Target: cupin domain-containing protein, from Actinomycetota.

Target sequence: MEAVNIFSAENLEGRVDVARALRSTATTMFIYDLAPGQSSSPYHYEYEEEWLLVIEGTIVVRAPDGEHPLERGDLVCFPPGPAGAHKLMNRSESPARTLMFSSSRVPAVSVYPDSDKIAVWPGDDANELIFKRSTAVPWSDGEEGWDKAL

Starting binder, a 74-residue minibinder: MRIPSSLLAPDAAGPPLFFDVDGPNTYLAQVIKDGTIRVRALIGELTPEDAERVRRLVRRYHPDRIREARERRR

The predicted pose of the binder on its target:
């Protein structure tokens, strides 16, 4: 049995990739350290269920229903889709430590409401695609015979 | 969050750091391989003052990333 101690693991980039260290293939799992003023990412949602645990310090989470302060021991589930949109922010004067994990499937989709983008992550770098959501078309767009039902 | 492969380009010394300064503005900071700190505004406009504020936060809270970038350059 292999184990990682998250309090003694080397944290060179402000995060620990626990899933990689323990050779998980079905989940992603990271320890994220957020310095004062730091945020986790742009505001986004995915189509995977994602969990957040605050290990130390305090953060603010932006969700569709507003901003929520969270502290050590708080646990949140972000559902798939728009209801699970989130952005983590450290507005305190001390470092915060969080654990985030989710299922790890490819192909995957992320949506960025603030910049109106949708990203497709097919599982290889050469085929990553990012679009403005406003370019969405009906399935029938470009299908020549669609308008000619008999 | 997934990171586009273009943000992991060869001149970057690790993944990007995101900062919110004064409410709605969102900044991205990258330590590049010579140890300098490249700053971009994702939301809002980038002023020289805000860029330097973000650089100070990176220097204060991520000094190991800067040191390692300079060491790898060598």
């Amino acid at each position: 049995m292999e184990a990682v101690n998250i309090f003694s693991a080397e944290n060179l980039e402000g995060r620990v990739d626990v899933a990689r260290a323990l050779r998980s293939t079905a989940t992603t799992m990271f320890i994220y350290d957020l310095a004062p003023g730091q945020s986790s990412s742009p505001y986004h949602y995915e189509y995977e269920e994602e969990w957040l645990l605050v290990i130390e310090g305090t953060i603010v989470v932006r969700a569709p229903d507003g901003e929520h302060p969270l502290e050590r021991g708080d646990l949140v589930c972000f559902p798939p889709g728009p209801a699970g949109a989130h952005k983590l922010m450290n507005r305190s004067e001390s470092p915060a430590r969080t654990l985030m994990f989710s299922s790890s499937r490819v192909p995957a989709v992320s949506v960025y409401p603030d910049s109106d983008k949708i990203a497709v992550w097919p599982g290889d770098d050469a085929n990553e695609l990012i679009f403005k959501r406003s370019t969405a078309v009906p399935w029938s767009d470009g299908e020549e015979g669609w308008d000619k039902a008999l | 969050m997934r990171i586009p492969s273009s943000l992991l380009a060869p001149d970057a010394a690790g993944p990007p750091l995101f900062f919110d300064v004064d409410g709605p503005n969102t900044y991205l900071a990258q330590v590049i391989k010579d140890g300098t700190i490249r700053v971009r505004a994702l939301i809002g406009e980038l002023t020289p003052e805000d860029a330097e504020r973000v650089r100070r936060l990176v220097r204060r809270y991520h000094p190991d990333r800067i040191r390692e970038a300079r060491e790898r350059r060598r």

Every structure and every effect on binding described here is computed by a structure prediction model; none is measured.

Trial 1: F19I

The first baseline is the starting binder. Its Phe19 lies in strand 1. How does the variant F19I, which swaps an aromatic ring for a branched aliphatic side chain, compare?

Result: F19I scores far below the baseline, which stays unchanged. In the baseline, binder Phe19 lies against target Gly37 and Gln38. With Ile19 the model settles on no reliable placement, so the new contacts can't be read. The likely reason is the lost aromatic ring, which Ile can't replace.

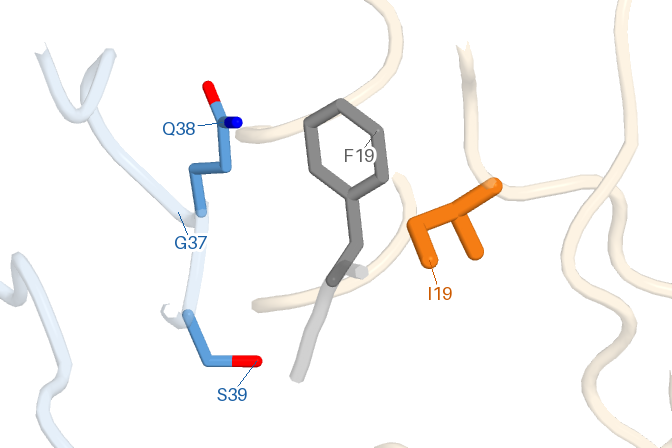
F19I laid onto the baseline's pose, with the old side chain in gray, the new one in orange and target residues Gly37, Gln38 and Ser39 in blue. Each close-up shows one of several predicted models, with close polar atoms joined by dashes; the discussion ignores those that don't recur across predictions.

Trial 2: R2H

Arg2 sits in the binder's N-terminal loop. What happens when R2H replaces its long, charged side chain with a shorter aromatic one?

Result: The variant scores level with the baseline, so Arg2 stays. Arg2's side chain hydrogen-bonds to the backbone of target Arg105 and rests on target Trp121. His2 keeps the Trp121 contact but loses the hydrogen bond. That bond, it seems, adds little to the predicted binding.

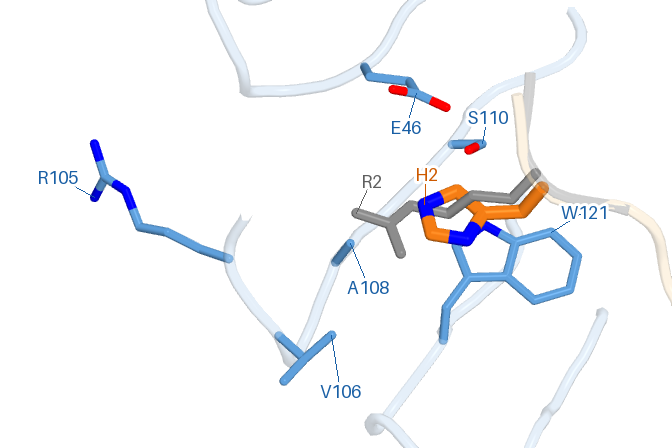
R2H, with target residues Glu46, Arg105, Val106, Ala108, Ser110 and Trp121.

Trial 3: M1Q + P4L

Two mutations now fall together in the N-terminal loop: M1Q brings in a polar side chain, and P4L trades a rigid proline for a flexible leucine. Where does the pair score?

Result: Far below the baseline, which is kept. Met1 touches target Ser41, Pro42, His44 and Tyr112, while Pro4 touches target Trp121 and Ile130. Neither new residue is placed with confidence. The contacts can't say which mutation does the damage, or whether it takes both.

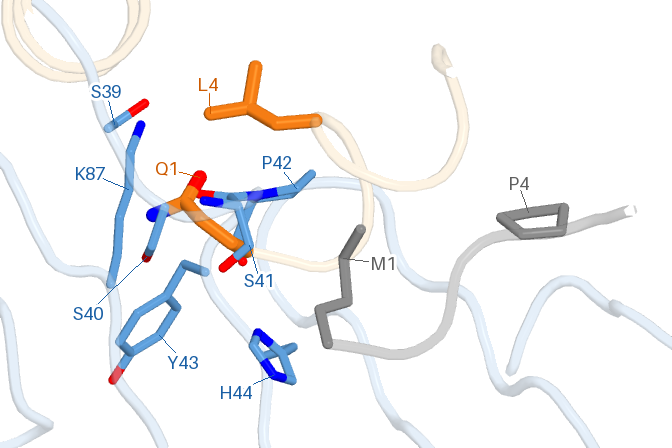
M1Q + P4L laid onto the baseline's pose, with target residues Ser39, Ser40, Ser41, Pro42, Tyr43, His44 and Lys87.

Trial 4: M1A

Now position 1 changes alone. M1A cuts the long methionine side chain back to a single methyl group. What does that do?

Result: M1A scores about the same as the baseline, and Met1 is retained. Of Met1's contacts with target Ser41, Pro42, His44 and Tyr112, Ala1 keeps only slight ones, to Ser41 and His44. Much of the methionine's contact therefore looks dispensable to the prediction.

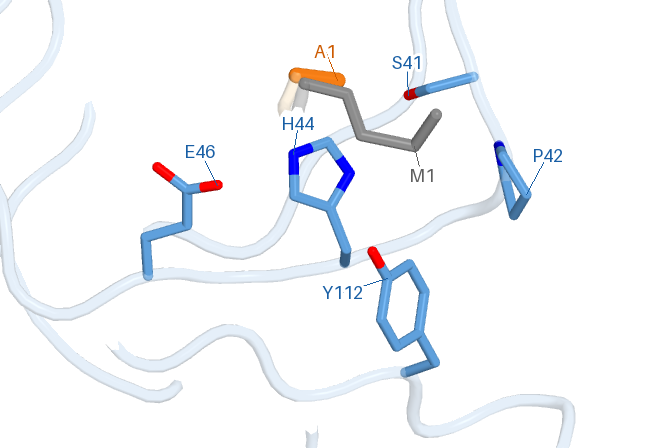
M1A, with target residues Ser41, Pro42, His44, Glu46 and Tyr112.

Trial 5: F18W

Phe18 neighbors Phe19 in strand 1. F18W keeps an aromatic side chain but makes it larger. Does the score move?

Result: There is no real change, and the baseline keeps Phe18. Both residues pair backbone to backbone with target Ser39 and lie against target Ser41 and Pro42; Trp18 also packs against Ser39. Elsewhere, binder Tyr61 gains target Pro95 and binder Asp64 gains target Leu12, while binder Thr26 loses its hydrogen bond to target Lys87. Since both side chains are aromatic, the swap plausibly preserves what matters here.

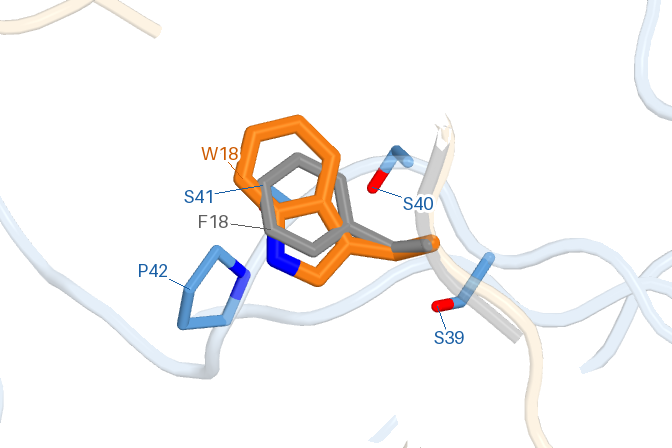
F18W, with target residues Ser39, Ser40, Ser41 and Pro42.

Trial 6: L57W

Leu57 is in helix 1. L57W puts a much bulkier aromatic side chain in its place. Is the variant an improvement?

Result: No, it scores below the baseline, and Leu57 stays. Leu57 only grazes target Pro36. Trp57 hydrogen-bonds through its side chain to the backbone of Pro36 and packs against target Gln38, while binder Phe18 gains target Ser40 and binder Val21 gains target Gly37. More contacts come with a lower score, and the contacts don't explain why.

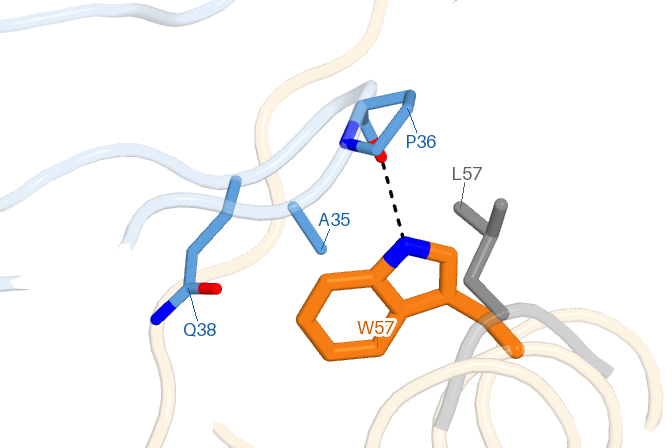
L57W, with target residues Ala35, Pro36 and Gln38.

Trial 7: F19L

Back to strand 1, where F19L offers another aliphatic side chain in place of the phenylalanine. How does leucine fare?

Result: F19L lands far below the baseline, as F19I does, and Phe19 remains. The phenylalanine's contacts are with target Gly37 and Gln38; Leu19 has no dependable placement. Two aliphatic replacements now fail alike in the prediction, which fits a need for an aromatic ring.

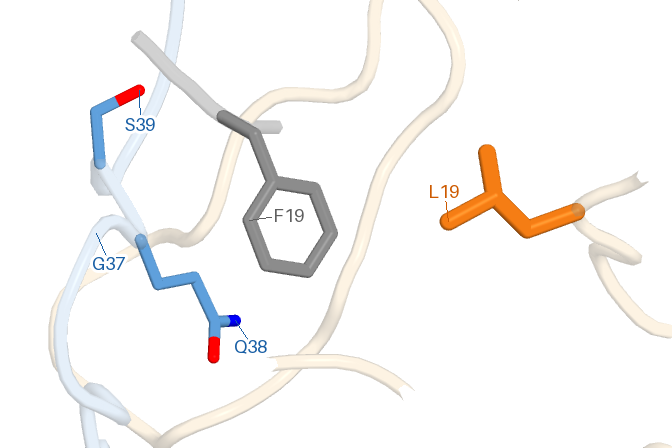
F19L laid onto the baseline's pose, with target residues Gly37, Gln38 and Ser39.

Trial 8: M1P

M1P replaces the flexible first residue with a compact, rigid one. What is the effect?

Result: The score is about equal to the baseline's, and Met1 is kept. Pro1 holds on to target Ser41 and picks up target Tyr32, but gives up Pro42, His44 and Tyr112. With M1A also level, position 1 appears tolerant of smaller nonpolar residues.

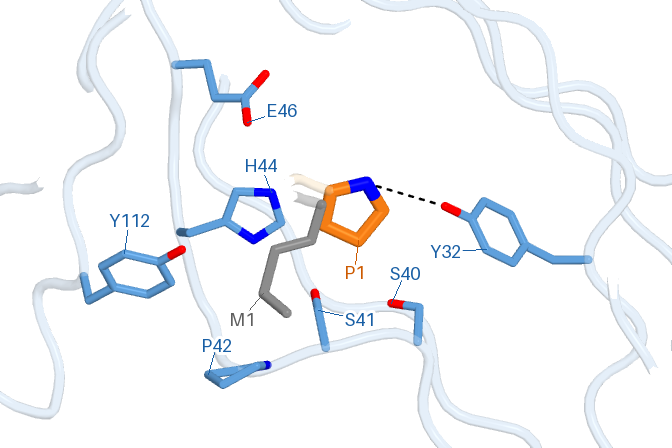
M1P, with target residues Tyr32, Ser40, Ser41, Pro42, His44, Glu46 and Tyr112.

Trial 9: M1S + P4E

Positions 1 and 4 change together again. M1S introduces a small polar residue, and P4E introduces a negative charge. Where does this variant stand?

Result: It scores far below the baseline, so neither mutation is carried forward. Met1's contacts with target Ser41, Pro42, His44 and Tyr112, and Pro4's with target Trp121 and Ile130, have no confidently placed replacements. Because Met1 alone tolerates Ala and Pro, suspicion leans toward position 4, but neither P4E nor M1S is tested singly.

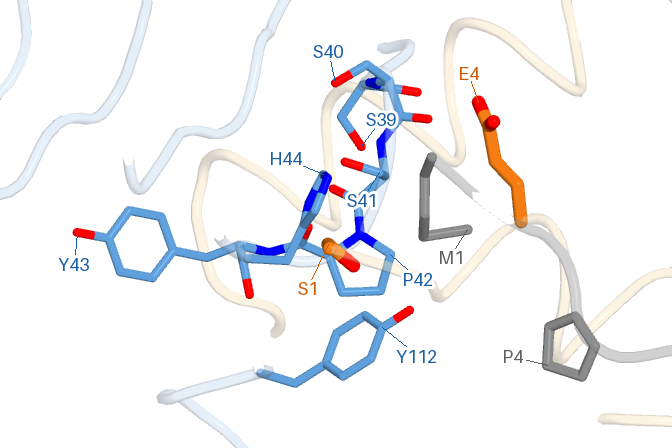
M1S + P4E laid onto the baseline's pose, with target residues Ser39, Ser40, Ser41, Pro42, Tyr43, His44 and Tyr112.

Trial 10: P15D

Pro15 is in the loop just before strand 1. P15D exchanges a nonpolar residue for an acidic one. What follows?

Result: P15D falls far below the baseline, which keeps its proline. Pro15 packs against target Glu13, whereas Asp15 has no trustworthy placement. Bringing one negative charge close to another is a plausible cause.

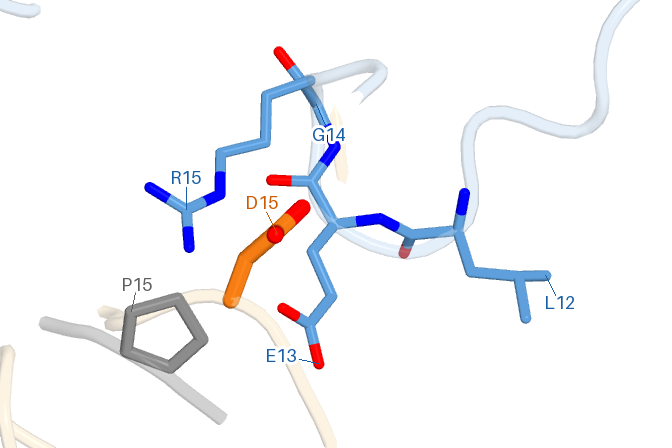
P15D laid onto the baseline's pose, with target residues Leu12, Glu13, Gly14 and Arg15.

Trial 11: H62Y

His62 sits in the loop between the two helices. H62Y installs a larger aromatic side chain that still carries a polar group. How does it score?

Result: H62Y scores above the baseline and becomes part of it. His62 makes a hydrogen bond to target Gln38. Tyr62 keeps that bond and also packs against target Glu13, Gly14 and Gln38. Its greater size probably accounts for the added contact.

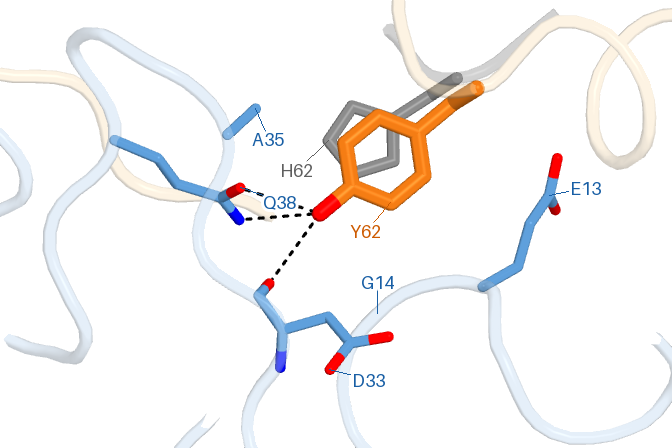
H62Y, with target residues Glu13, Gly14, Asp33, Ala35 and Gln38.

Trial 12: L17A + T26V

The baseline now carries Tyr62. L17A shortens a strand 1 side chain, and T26V replaces a loop residue's hydroxyl with a methyl. What does the pair do?

Result: Together they score far below the baseline, and both original residues stay. Leu17 makes only slight contact with target Gln38; Thr26 hydrogen-bonds to target Lys87. Neither replacement is confidently placed. Valine's side chain can't form that hydrogen bond, but F18W also loses it while scoring level, so its loss alone is a doubtful explanation. The two effects remain unseparated.

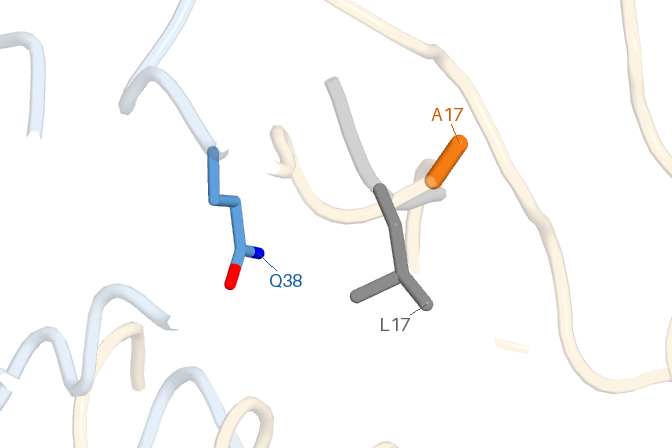
L17A + T26V laid onto the baseline's pose, with target residue Gln38.

Trial 13: D64R

Asp64 lies in helix 2. D64R reverses its charge from negative to positive and lengthens the side chain. Which way does the score go?

Result: Up: D64R scores above the baseline and joins Tyr62 in it. Asp64 has no lasting target contact. Arg64 forms a salt bridge with target Glu13 and packs against it, and its side chain hydrogen-bonds to the backbone of target Asn11. Its own backbone also bonds to Glu13. Binder Val21 and Tyr61 gain backbone hydrogen bonds, to target Gly37 and Asn11. Opposite charges at Arg64 and Glu13 likely help.

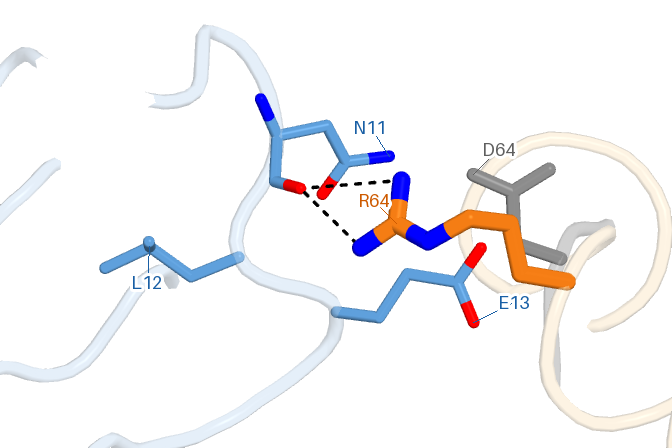
D64R, with target residues Asn11, Leu12 and Glu13.

Trial 14: P63N

Pro63 stands at the start of helix 2, between the two mutations already carried. P63N makes it polar. Does the baseline change?

Result: It doesn't, because P63N scores far below it. Pro63 packs against target Glu13, and Asn63 can't be placed with confidence. Losing one nonpolar contact hardly seems enough for so large a drop, so the cause stays open.

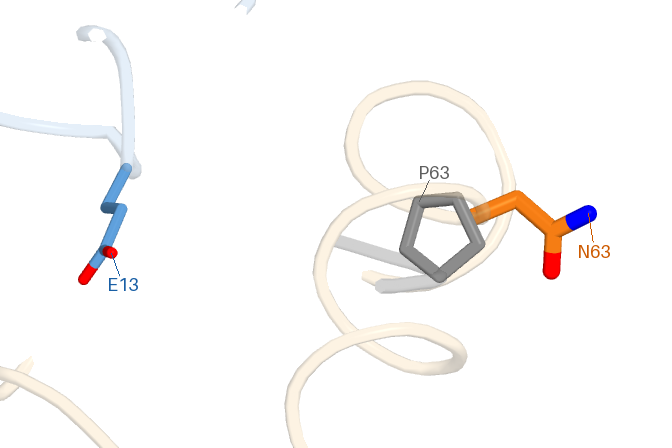
P63N laid onto the baseline's pose, with target residue Glu13.

Trial 15: I43D

Ile43 is a loop residue. I43D turns a greasy side chain into a charged one. What is the outcome?

Result: The two score about the same, and Ile43 stays for now. Ile43 only brushes target Asp114, and Asp43 has no steady contact at all. Elsewhere, binder Arg65's side chain gains a hydrogen bond to the backbone of target Glu13. With so little contact to lose, a level score is unsurprising.

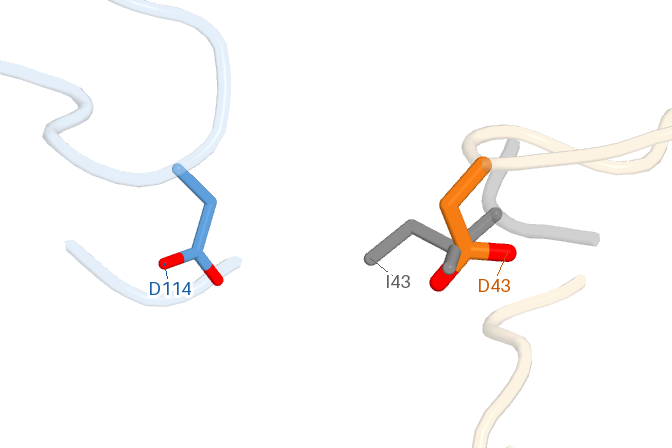
I43D, with target residue Asp114.

Trial 16: F19R

Position 19 changes once more. F19R supplies a long, positively charged side chain. How does it compare with phenylalanine?

Result: F19R scores far below the baseline, and Phe19 remains. This time the new residue is placed: Phe19's contact with target Gln38 gives way to backbone pairing with target Ser39 and packing on Ser41. Binder Pro15, Val21 and Tyr62 gain contacts, but Met1 loses target Pro42 and His44, and Phe18 loses Pro42. Ile, Leu and Arg all lack an aromatic ring, the simplest shared explanation.

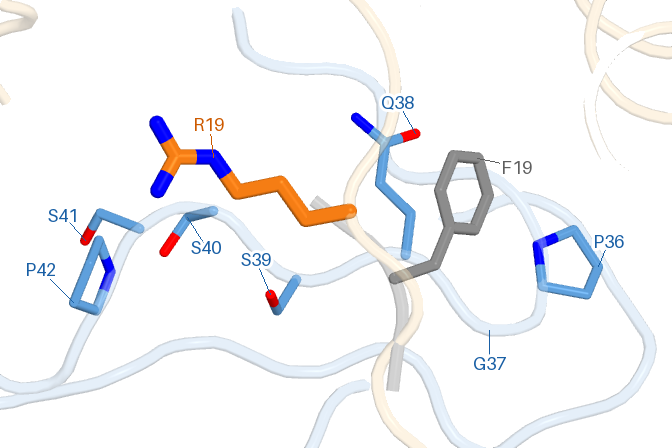
F19R, with target residues Pro36, Gly37, Gln38, Ser39, Ser40, Ser41 and Pro42.

Trial 17: L17R

Leu17, changed earlier alongside Thr26, now changes alone. L17R makes it long and charged. Where does it score?

Result: Below the baseline, so the leucine is kept. Arg17 packs against target Gln38, which Leu17 barely reaches, and binder Tyr62 gains contacts with target Asp33 and Ala35. Against that, binder Pro4 loses target Ile130, and the backbone hydrogen bonds from Val21 to Gly37 and Tyr61 to Asn11 disappear. Those losses may outweigh the gains.

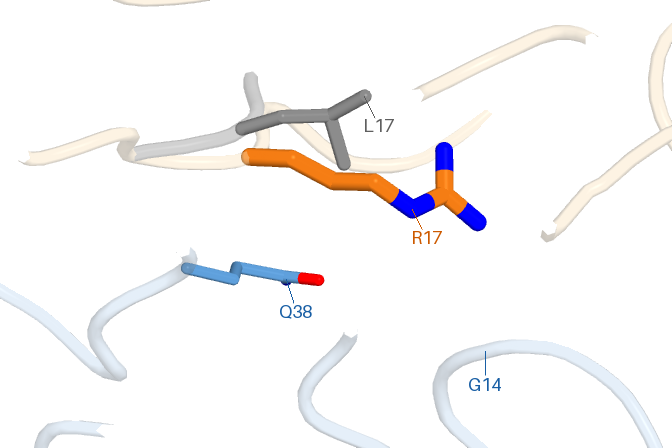
L17R, with target residues Gly14 and Gln38.

Trial 18: I43D + R65T

I43D returns, joined by R65T, which replaces a long, charged helix 2 residue with a small polar one. What does the combination do?

Result: The pair scores above the baseline, and both mutations are carried forward. Asp43 again makes no steady contact. Thr65 keeps the backbone hydrogen bond to target Glu13 that Arg65 makes, and its side chain adds another. Binder Phe19 regains target Gly37, while Tyr62 loses Gly14. Since I43D alone scores level, the gain points to R65T or to the combination; R65T alone is untested.

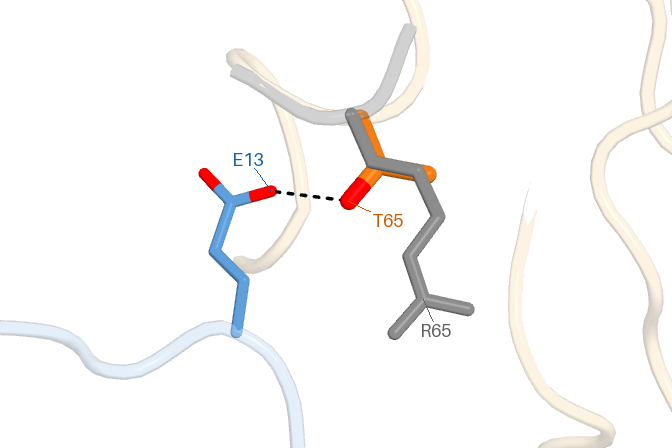
R65T, one of the two mutations in this variant, with target residue Glu13.

The best design

The overall best is this last baseline, carrying H62Y, D64R, I43D and R65T. It scores far above the starting binder, and its predicted interface is a confident one.

Final sequence: MRIPSSLLAPDAAGPPLFFDVDGPNTYLAQVIKDGTIRVRALDGELTPEDAERVRRLVRRYYPRTIREARERRR

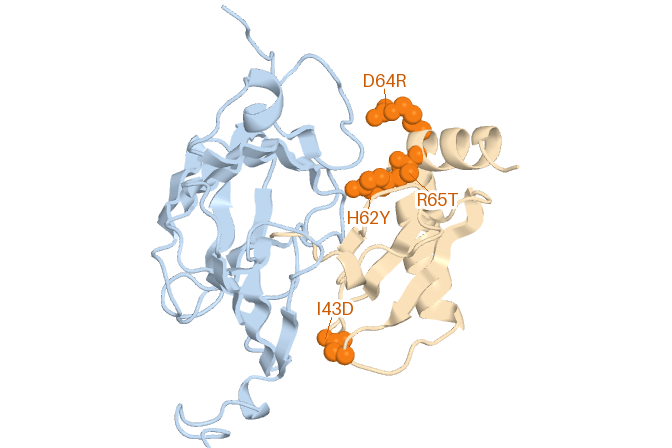
The whole final complex, with the target in pale blue, the binder in pale orange and the side chains that differ from the start as orange spheres.

What this target wants from a binder

The predictions favor an aromatic residue at binder position 19, against target Gly37 and Gln38: Ile, Leu and Arg all score far below Phe. Position 18 accepts Phe or Trp beside target Ser41 and Pro42.

Around target Glu13, they favor a large aromatic residue with a polar group at position 62, a positive charge at 64 and, with less certainty, a small hydroxyl residue at 65. They disfavor an acidic residue at 15 and Asn in place of Pro63.

Position 1 tolerates Ala or Pro, and His can stand in for Arg2. Keeping Pro4 is prudent, though its replacements are seen only alongside changes at Met1. Leu17 is better kept than changed to Arg, and Leu57 than changed to Trp: both replacements add local contacts yet score lower. More contact, then, is no guarantee of a better prediction.